# Nanobody design against a plasmid maintenance system killer protein

The target is the plasmid maintenance system killer protein from a Dehalococcoidia bacterium.

Target sequence: MAIRTWGPYVGRRYIERVNILMQVRDFDELADIPPLCFHPLTGDRAGQYAIRLTGQVRLVFALTGPNAVTVEEVVDYHG

Starting nanobody, numbered sequentially like the target: QVQLQESGGGLVQAGGSLRLSCAASGSTSSIKTMGWYRQAPGKEREFVAGIVNNVVYYYADSVKGRFTISRDNAKNTVYLQMNSLKPEDTAVYYCAVDEEVFFPEGFEDPDSWSYWGQGTQVTVSS

Co-folded model of the target and the binder:
Amino acid sequence: MAIRTWGPYVGRRYIERVNILMQVRDFDELADIPPLCFHPLTGDRAGQYAIRLTGQVRLVFALTGPNAVTVEEVVDYHG
Amino acid sequence: QVQLQESGGGLVQAGGSLRLSCAASGSTSSIKTMGWYRQAPGKEREFVAGIVNNVVYYYADSVKGRFTISRDNAKNTVYLQMNSLKPEDTAVYYCAVDEEVFFPEGFEDPDSWSYWGQGTQVTVSS
């Protein structure tokens, strides 16, 4: 359950972001939604992408189709 | 109430493939998340793969690249295509579903899932 792991605020943002992923027709559209801060990752995570949930918390995933993502993890860059 | 029925298990040689199916029936309109767990003899039940609708996928590290989860929303059925099978994959495989969207950690916690199937045996011989 999303809320139990990260608390209700991060949980609601996660659900909102997943809903956006389910609504867009093509994930190229994510770049046109500035609050998401959709961007490719580099280094050890090359081939993966991130979007912002809130503050320093990110959802990291790979694109596995025009309408599909494979989630890698939820990461807090600050504790 | 939701009822789940797995099928497709069996005996297969190492390196082989199997495809598991799990059909959901009952009050299925609110199901968002479907997934697969497995339990080997003497071990705890462990997460294998999960899917939210047809969009968000999550896999245990031990199966990445070998297993593919997929879903047919019209049939309320989730599948697990298992390739490059190893003896370590021998287990009873369970289907599970829930009404909520999960974080990665939620997929891996058996207590997150509201409904479970009866299980189907997969045996991989060397």

All structures here are computer models, and every outcome is predicted from them rather than measured.

## The CDR3 loop and its CDR2 neighbours

Round 1. What happens when the binder takes Y to F at position 58 and F to I at position 103?

Result: The variant ranks about level with the starting design, which remains the incumbent, the best design so far. In CDR2, F58 rests on target V71 as the tyrosine did. In CDR3, the smaller I103 keeps target A2, W6 and Y14 but gives up V10, G11 and V74. Binder P104 and E105 gain contact with W6, perhaps compensating, while V101 loses target Y14 and P104 loses V71 and E73.

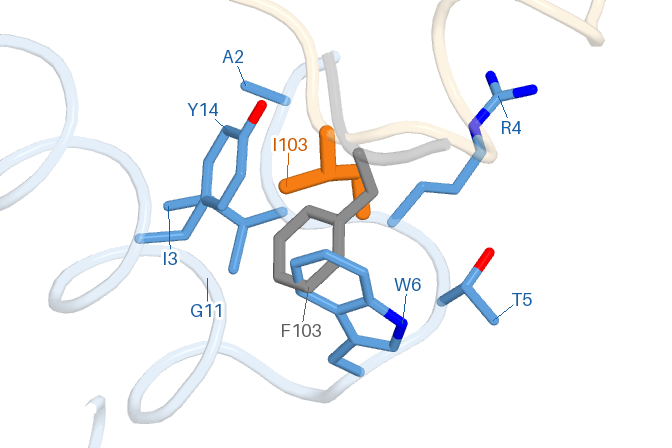
F to I at position 103 near target A2, W6 and Y14, with the old side chain gray, the new one orange and target residues blue. Dashes in these pictures mark polar contacts in a single prediction; the text counts only contacts that most of the models share.

Round 2. How does F to K at position 103 fare?

Result: Predicted affinity is far lower, and the edit is dropped. The phenylalanine lies on a largely nonpolar patch that includes target W6, V10, Y14 and V74, whereas the lysine variant cannot be placed reliably. A likely reason is that a charged amine would have to shed water here with little in return.

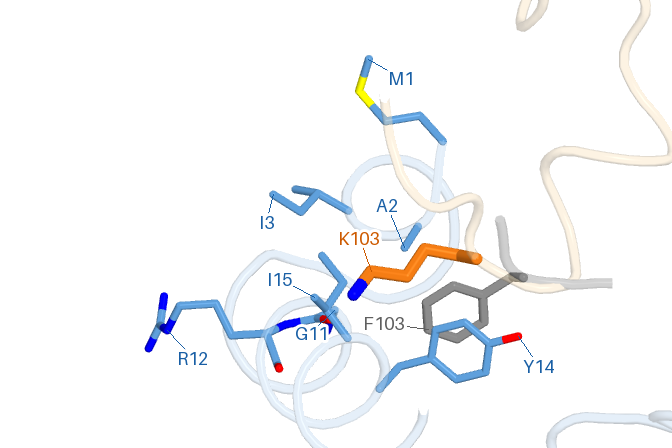
F to K at position 103, laid onto the incumbent's pose near target I3, G11 and Y14.

Round 3. What comes of V to T at position 56 together with F to L at position 103?

Result: The pair ranks far worse and is discarded, with no dependable model of the complex. In CDR2, threonine brings a hydroxyl to where valine touches target V69. Leucine stays nonpolar but lacks the flat ring that meets target W6 and Y14. Either edit, or both, could be responsible.

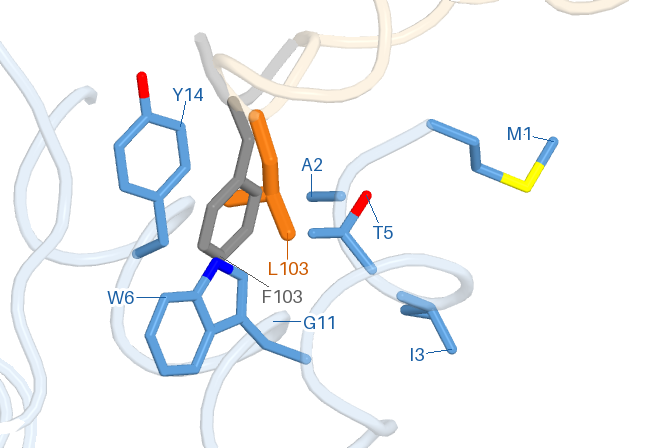
F to L at position 103, overlaid on the incumbent's pose beside target W6, G11 and Y14.

Round 4. What does V to I at position 56 do?

Result: Predicted affinity holds steady, so the incumbent stays. The binder's valine touches target V69, while the longer isoleucine reaches V18 and L21 on a helix and V71 on a strand. This nonpolar space seems to have room for one more carbon, although the new contacts bring no clear benefit.

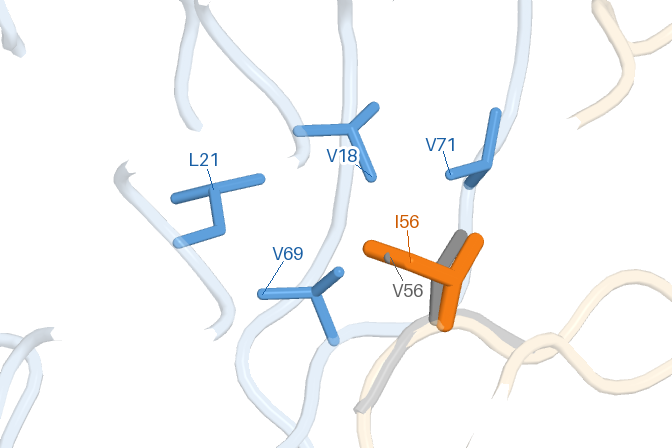
V to I at position 56 among target V18, L21, V69 and V71.

Round 5. How do N to S at position 53 and V to T at position 56 work together?

Result: This variant ranks far worse and is set aside. In the incumbent, these CDR2 residues lie against target M22 and V69 respectively, but the variant has no trustworthy placement. T56 also appears in round 3, which suggests that a hydroxyl is unwelcome among these nonpolar neighbours. It is never tried alone, so that remains a suspicion.

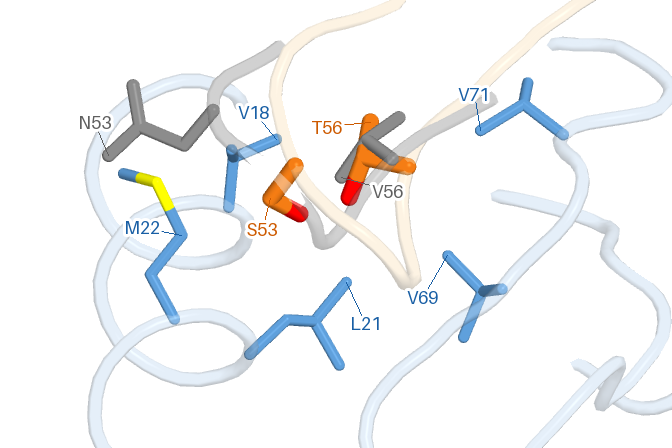
N to S at position 53 and V to T at position 56, laid onto the incumbent's pose near target L21, M22 and V69.

Round 6. What follows from D to N at position 109?

Result: The ranking hardly moves, and the aspartate is retained. This CDR3 residue only grazes target R4, and the neutral asparagine grazes I3 instead. Aspartate and arginine can form a salt bridge, but none is modelled here, which may be why removing the charge matters so little.

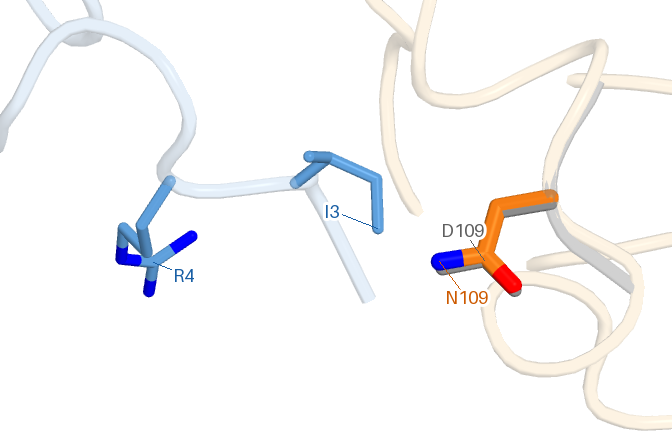
D to N at position 109 beside target I3 and R4.

Round 7. How does the design respond to P to L at position 104?

Result: Predicted affinity is much lower, so proline stays. Its compact ring sits against target V71, E73 and V74, while the leucine variant yields no convincing complex. Proline also restricts the backbone, so the edit may both loosen CDR3 and add more bulk than the site accepts.

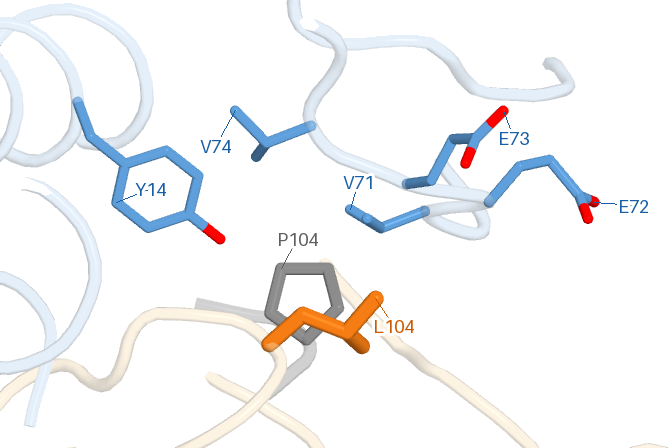
P to L at position 104, superimposed on the incumbent's pose by target V71, E73 and V74.

Round 8. What does Y to F at position 58 do by itself?

Result: It ranks about the same and is not adopted. Both rings lean on target V71, so the tyrosine hydroxyl appears dispensable. This also suggests that I103 is tolerated in round 1 without needing help from F58.

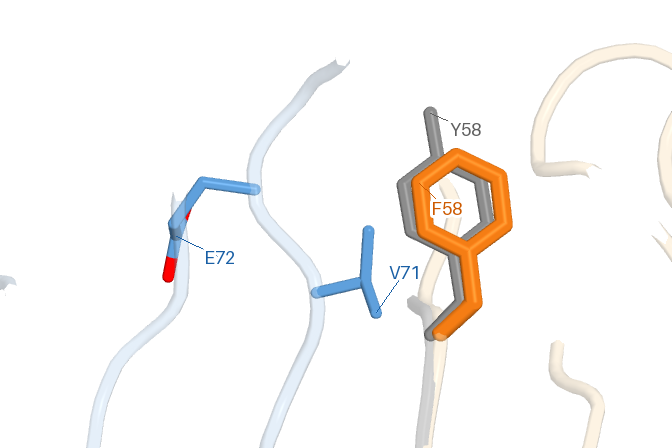
Y to F at position 58 next to target V71 and E72.

## The helix face from target Y14 to M22

Round 9. What is the effect of V to I at position 101?

Result: Predicted affinity is higher, and the variant becomes the incumbent. This CDR3 residue touches target Y14 and V18 both before and after the edit. With no new partner to explain the gain, a reasonable inference is that the extra carbon fits more closely against the same nonpolar helix surface.

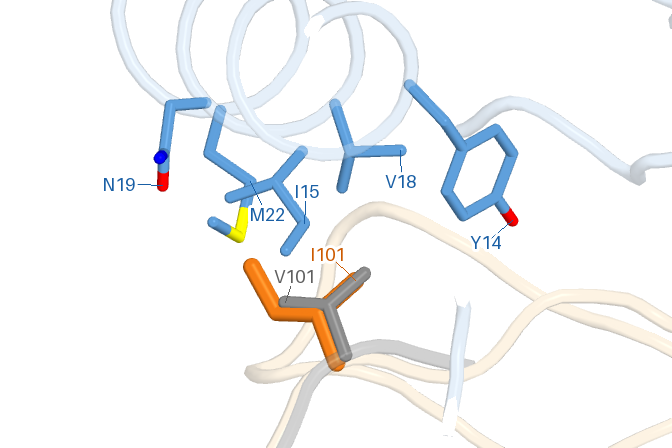
V to I at position 101 facing target Y14, I15 and V18.

Round 10. Where does N to G at position 53 leave the design?

Result: It ranks better, so G53 joins I101 in the incumbent. The asparagine presses on target M22, whereas glycine only brushes it, and nearby binder V56 gains contact with target L21. Removing a polar side chain beside methionine, or giving the backbone more freedom, may let CDR2 settle more comfortably.

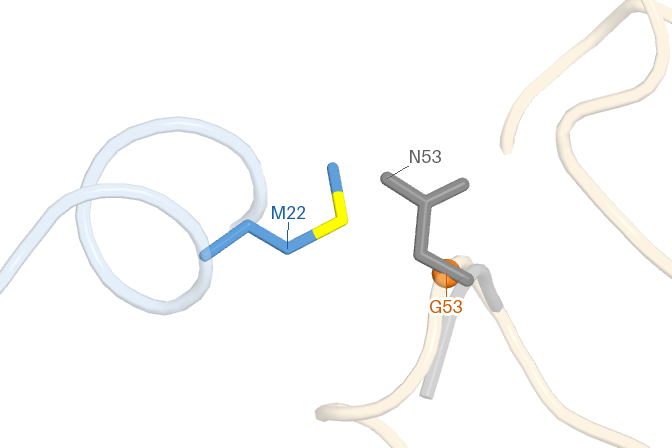
N to G at position 53 beside target M22.

Round 11. What happens with V to I at position 52 plus Y to F at position 59?

Result: The pair has higher predicted affinity, and both CDR2 edits are carried forward. I52 keeps the valine's contact with target M22 and extends to V18, while F59 lies on target T70 as the tyrosine did. Elsewhere, binder V56 loses target L21 and F103 loses A2. Fuller coverage of the helix is a plausible cause of the gain, but neither edit is tested separately.

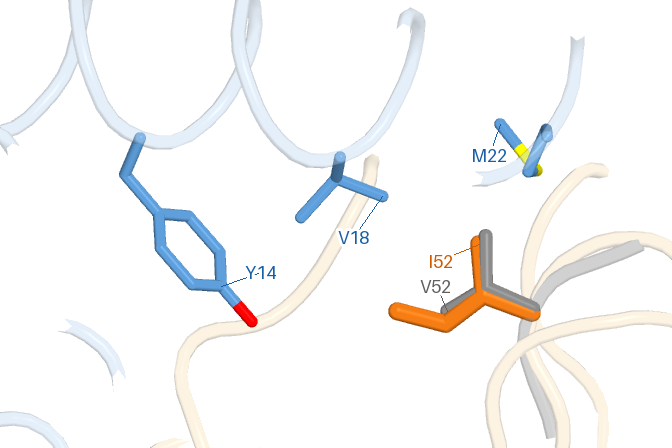
V to I at position 52 near target Y14, V18 and M22.

## The target's strand edge and the adjoining helix

Round 12. How does N to L at position 54 turn out?

Result: The variant ranks worse, and asparagine is kept. At this spot in CDR2, N54 just reaches target N67, while leucine finds no lasting partner. Binder V55 also loses target F27, although P104 picks up E72. A nonpolar side chain probably gains nothing at this exposed edge, and replacing asparagine may disturb the turn.

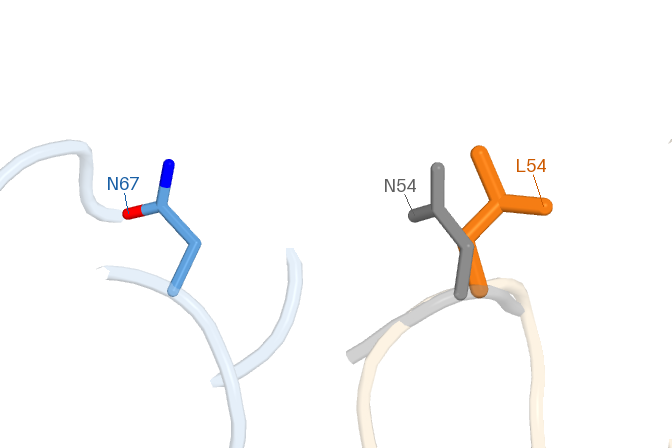
N to L at position 54 near target N67.

Round 13. What do I to W at position 101 and P to Y at position 104 produce?

Result: Predicted affinity is far lower, and neither edit is kept. In the incumbent, I101 now meets target Y14, I15 and V18, and P104 nestles against Y14, V71, E73 and V74. With large aromatic rings at both positions, the binder's placement becomes uncertain. Crowding is plausible, but since proline's replacement is already costly in round 7, this says little about W101 alone.

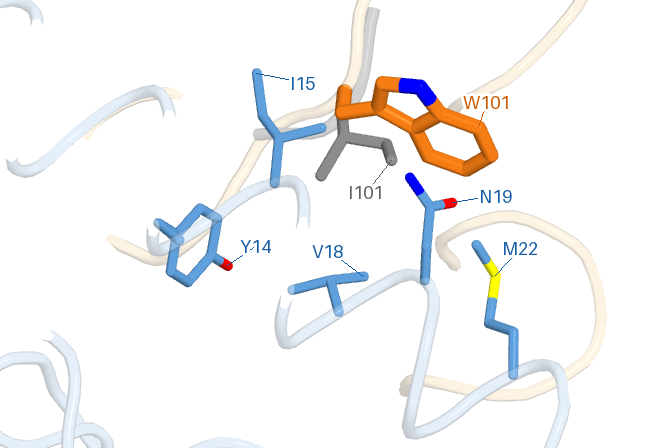
I to W at position 101, laid onto the incumbent's pose near target Y14, I15 and V18.

Round 14. What about Y to L at position 58 with F to T at position 59?

Result: The incumbent stands, as this pair ranks worse. L58 still touches target V71, but the short T59 has no consistent contact where the phenylalanine covered target T70. Binder Y57 also loses T70, and the salt bridge from framework K64 to target E72 disappears. The rings may help seat this stretch along the target strand, though the effects of the edits cannot be separated.

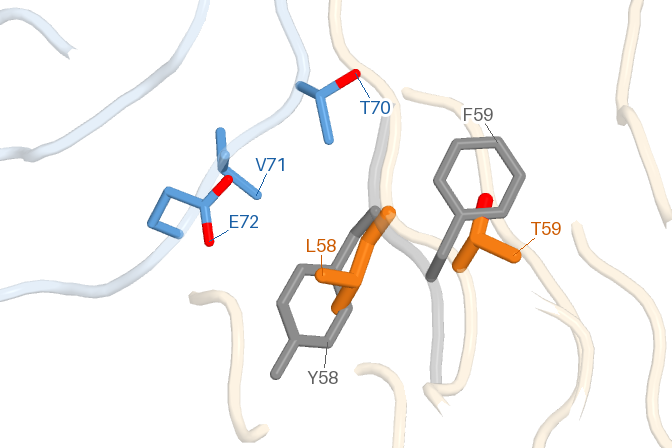
Y to L at position 58 and F to T at position 59 along target T70, V71 and E72.

Round 15. How does V to F at position 56 compare?

Result: It ranks far worse and is rejected. The incumbent's valine lightly touches target V18, L21, M22, V69 and V71. Phenylalanine presses into V18, L21 and V71 and reaches target L59. Those contacts look attractive and do not explain the drop by themselves. Since isoleucine is tolerated in round 4, the ring may simply be too large to fit without strain.

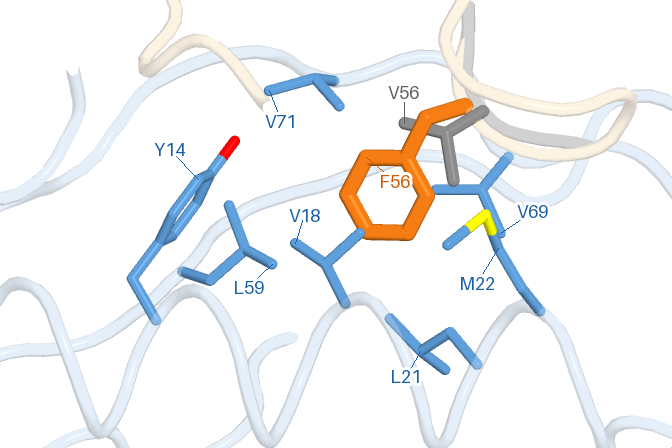
V to F at position 56 amid target V18, L21, L59 and V71.

Round 16. What happens with F to G at position 103 and P to F at position 104?

Result: Predicted affinity is much lower, leaving the incumbent unchanged. Glycine merely skims target W6 and Y14, losing G11 and V74. F104 lies along target V71, E72 and E73, without the proline's contacts to Y14 and V74. Binder V55 and V56 gain target L21 and V71 respectively, but I52 loses M22, I101 loses Y14, and E105 loses a hydrogen bond to W6. A ring at 104 apparently cannot stand in for the one at 103, though either edit could drive the loss.

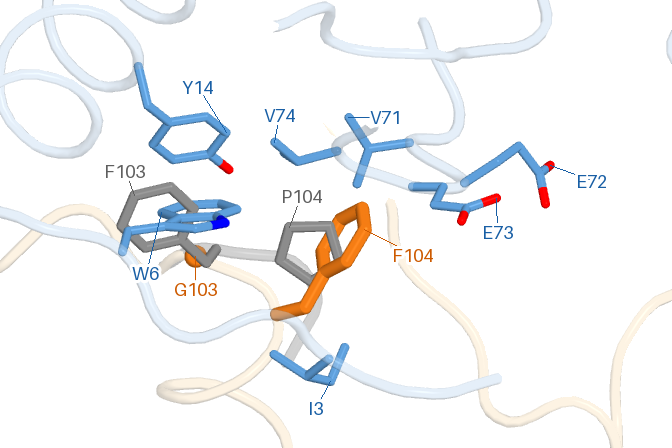
F to G at position 103 and P to F at position 104 near target W6, Y14, V71 and V74.

## The whole interface

The best design comes from round 11 and carries V to I at position 52, N to G at position 53, Y to F at position 59 and V to I at position 101. It ranks far better than the start, and its modelled interface carries moderate confidence.

Final sequence: QVQLQESGGGLVQAGGSLRLSCAASGSTSSIKTMGWYRQAPGKEREFVAGIIGNVVYYFADSVKGRFTISRDNAKNTVYLQMNSLKPEDTAVYYCAVDEEIFFPEGFEDPDSWSYWGQGTQVTVSS

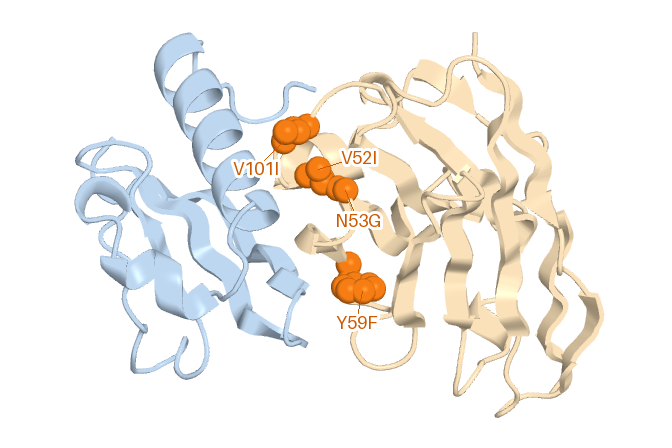
The final complex, with the target pale blue, the binder pale orange and the side chains that differ from the start as orange spheres.

Along the target's strand, the predictions favor a CDR2 that pairs backbone to backbone, with binder V55 hydrogen bonding to target V69 and Y57 to V69 and V71. They favor keeping aromatic rings at binder positions 58 and 59, where the hydroxyls seem optional, along with the arrangement that lets K64 reach target E72.

Against the helix, they favor medium nonpolar side chains: isoleucine at binder position 101 on target Y14, I15 and V18, and probably at 52 on V18 and M22. Glycine is preferred at 53, asparagine over leucine at 54, and valine or isoleucine at 56. In CDR3, the favored arrangement keeps F102's backbone hydrogen bond to target Y14, phenylalanine or possibly isoleucine at 103 against W6 and Y14, and proline at 104.

The predictions argue against lysine at 103, larger replacements for P104 and a bulky ring at 56. Threonine at 56, glycine at 103 and tryptophan at 101 also call for caution, although each is seen only alongside another edit.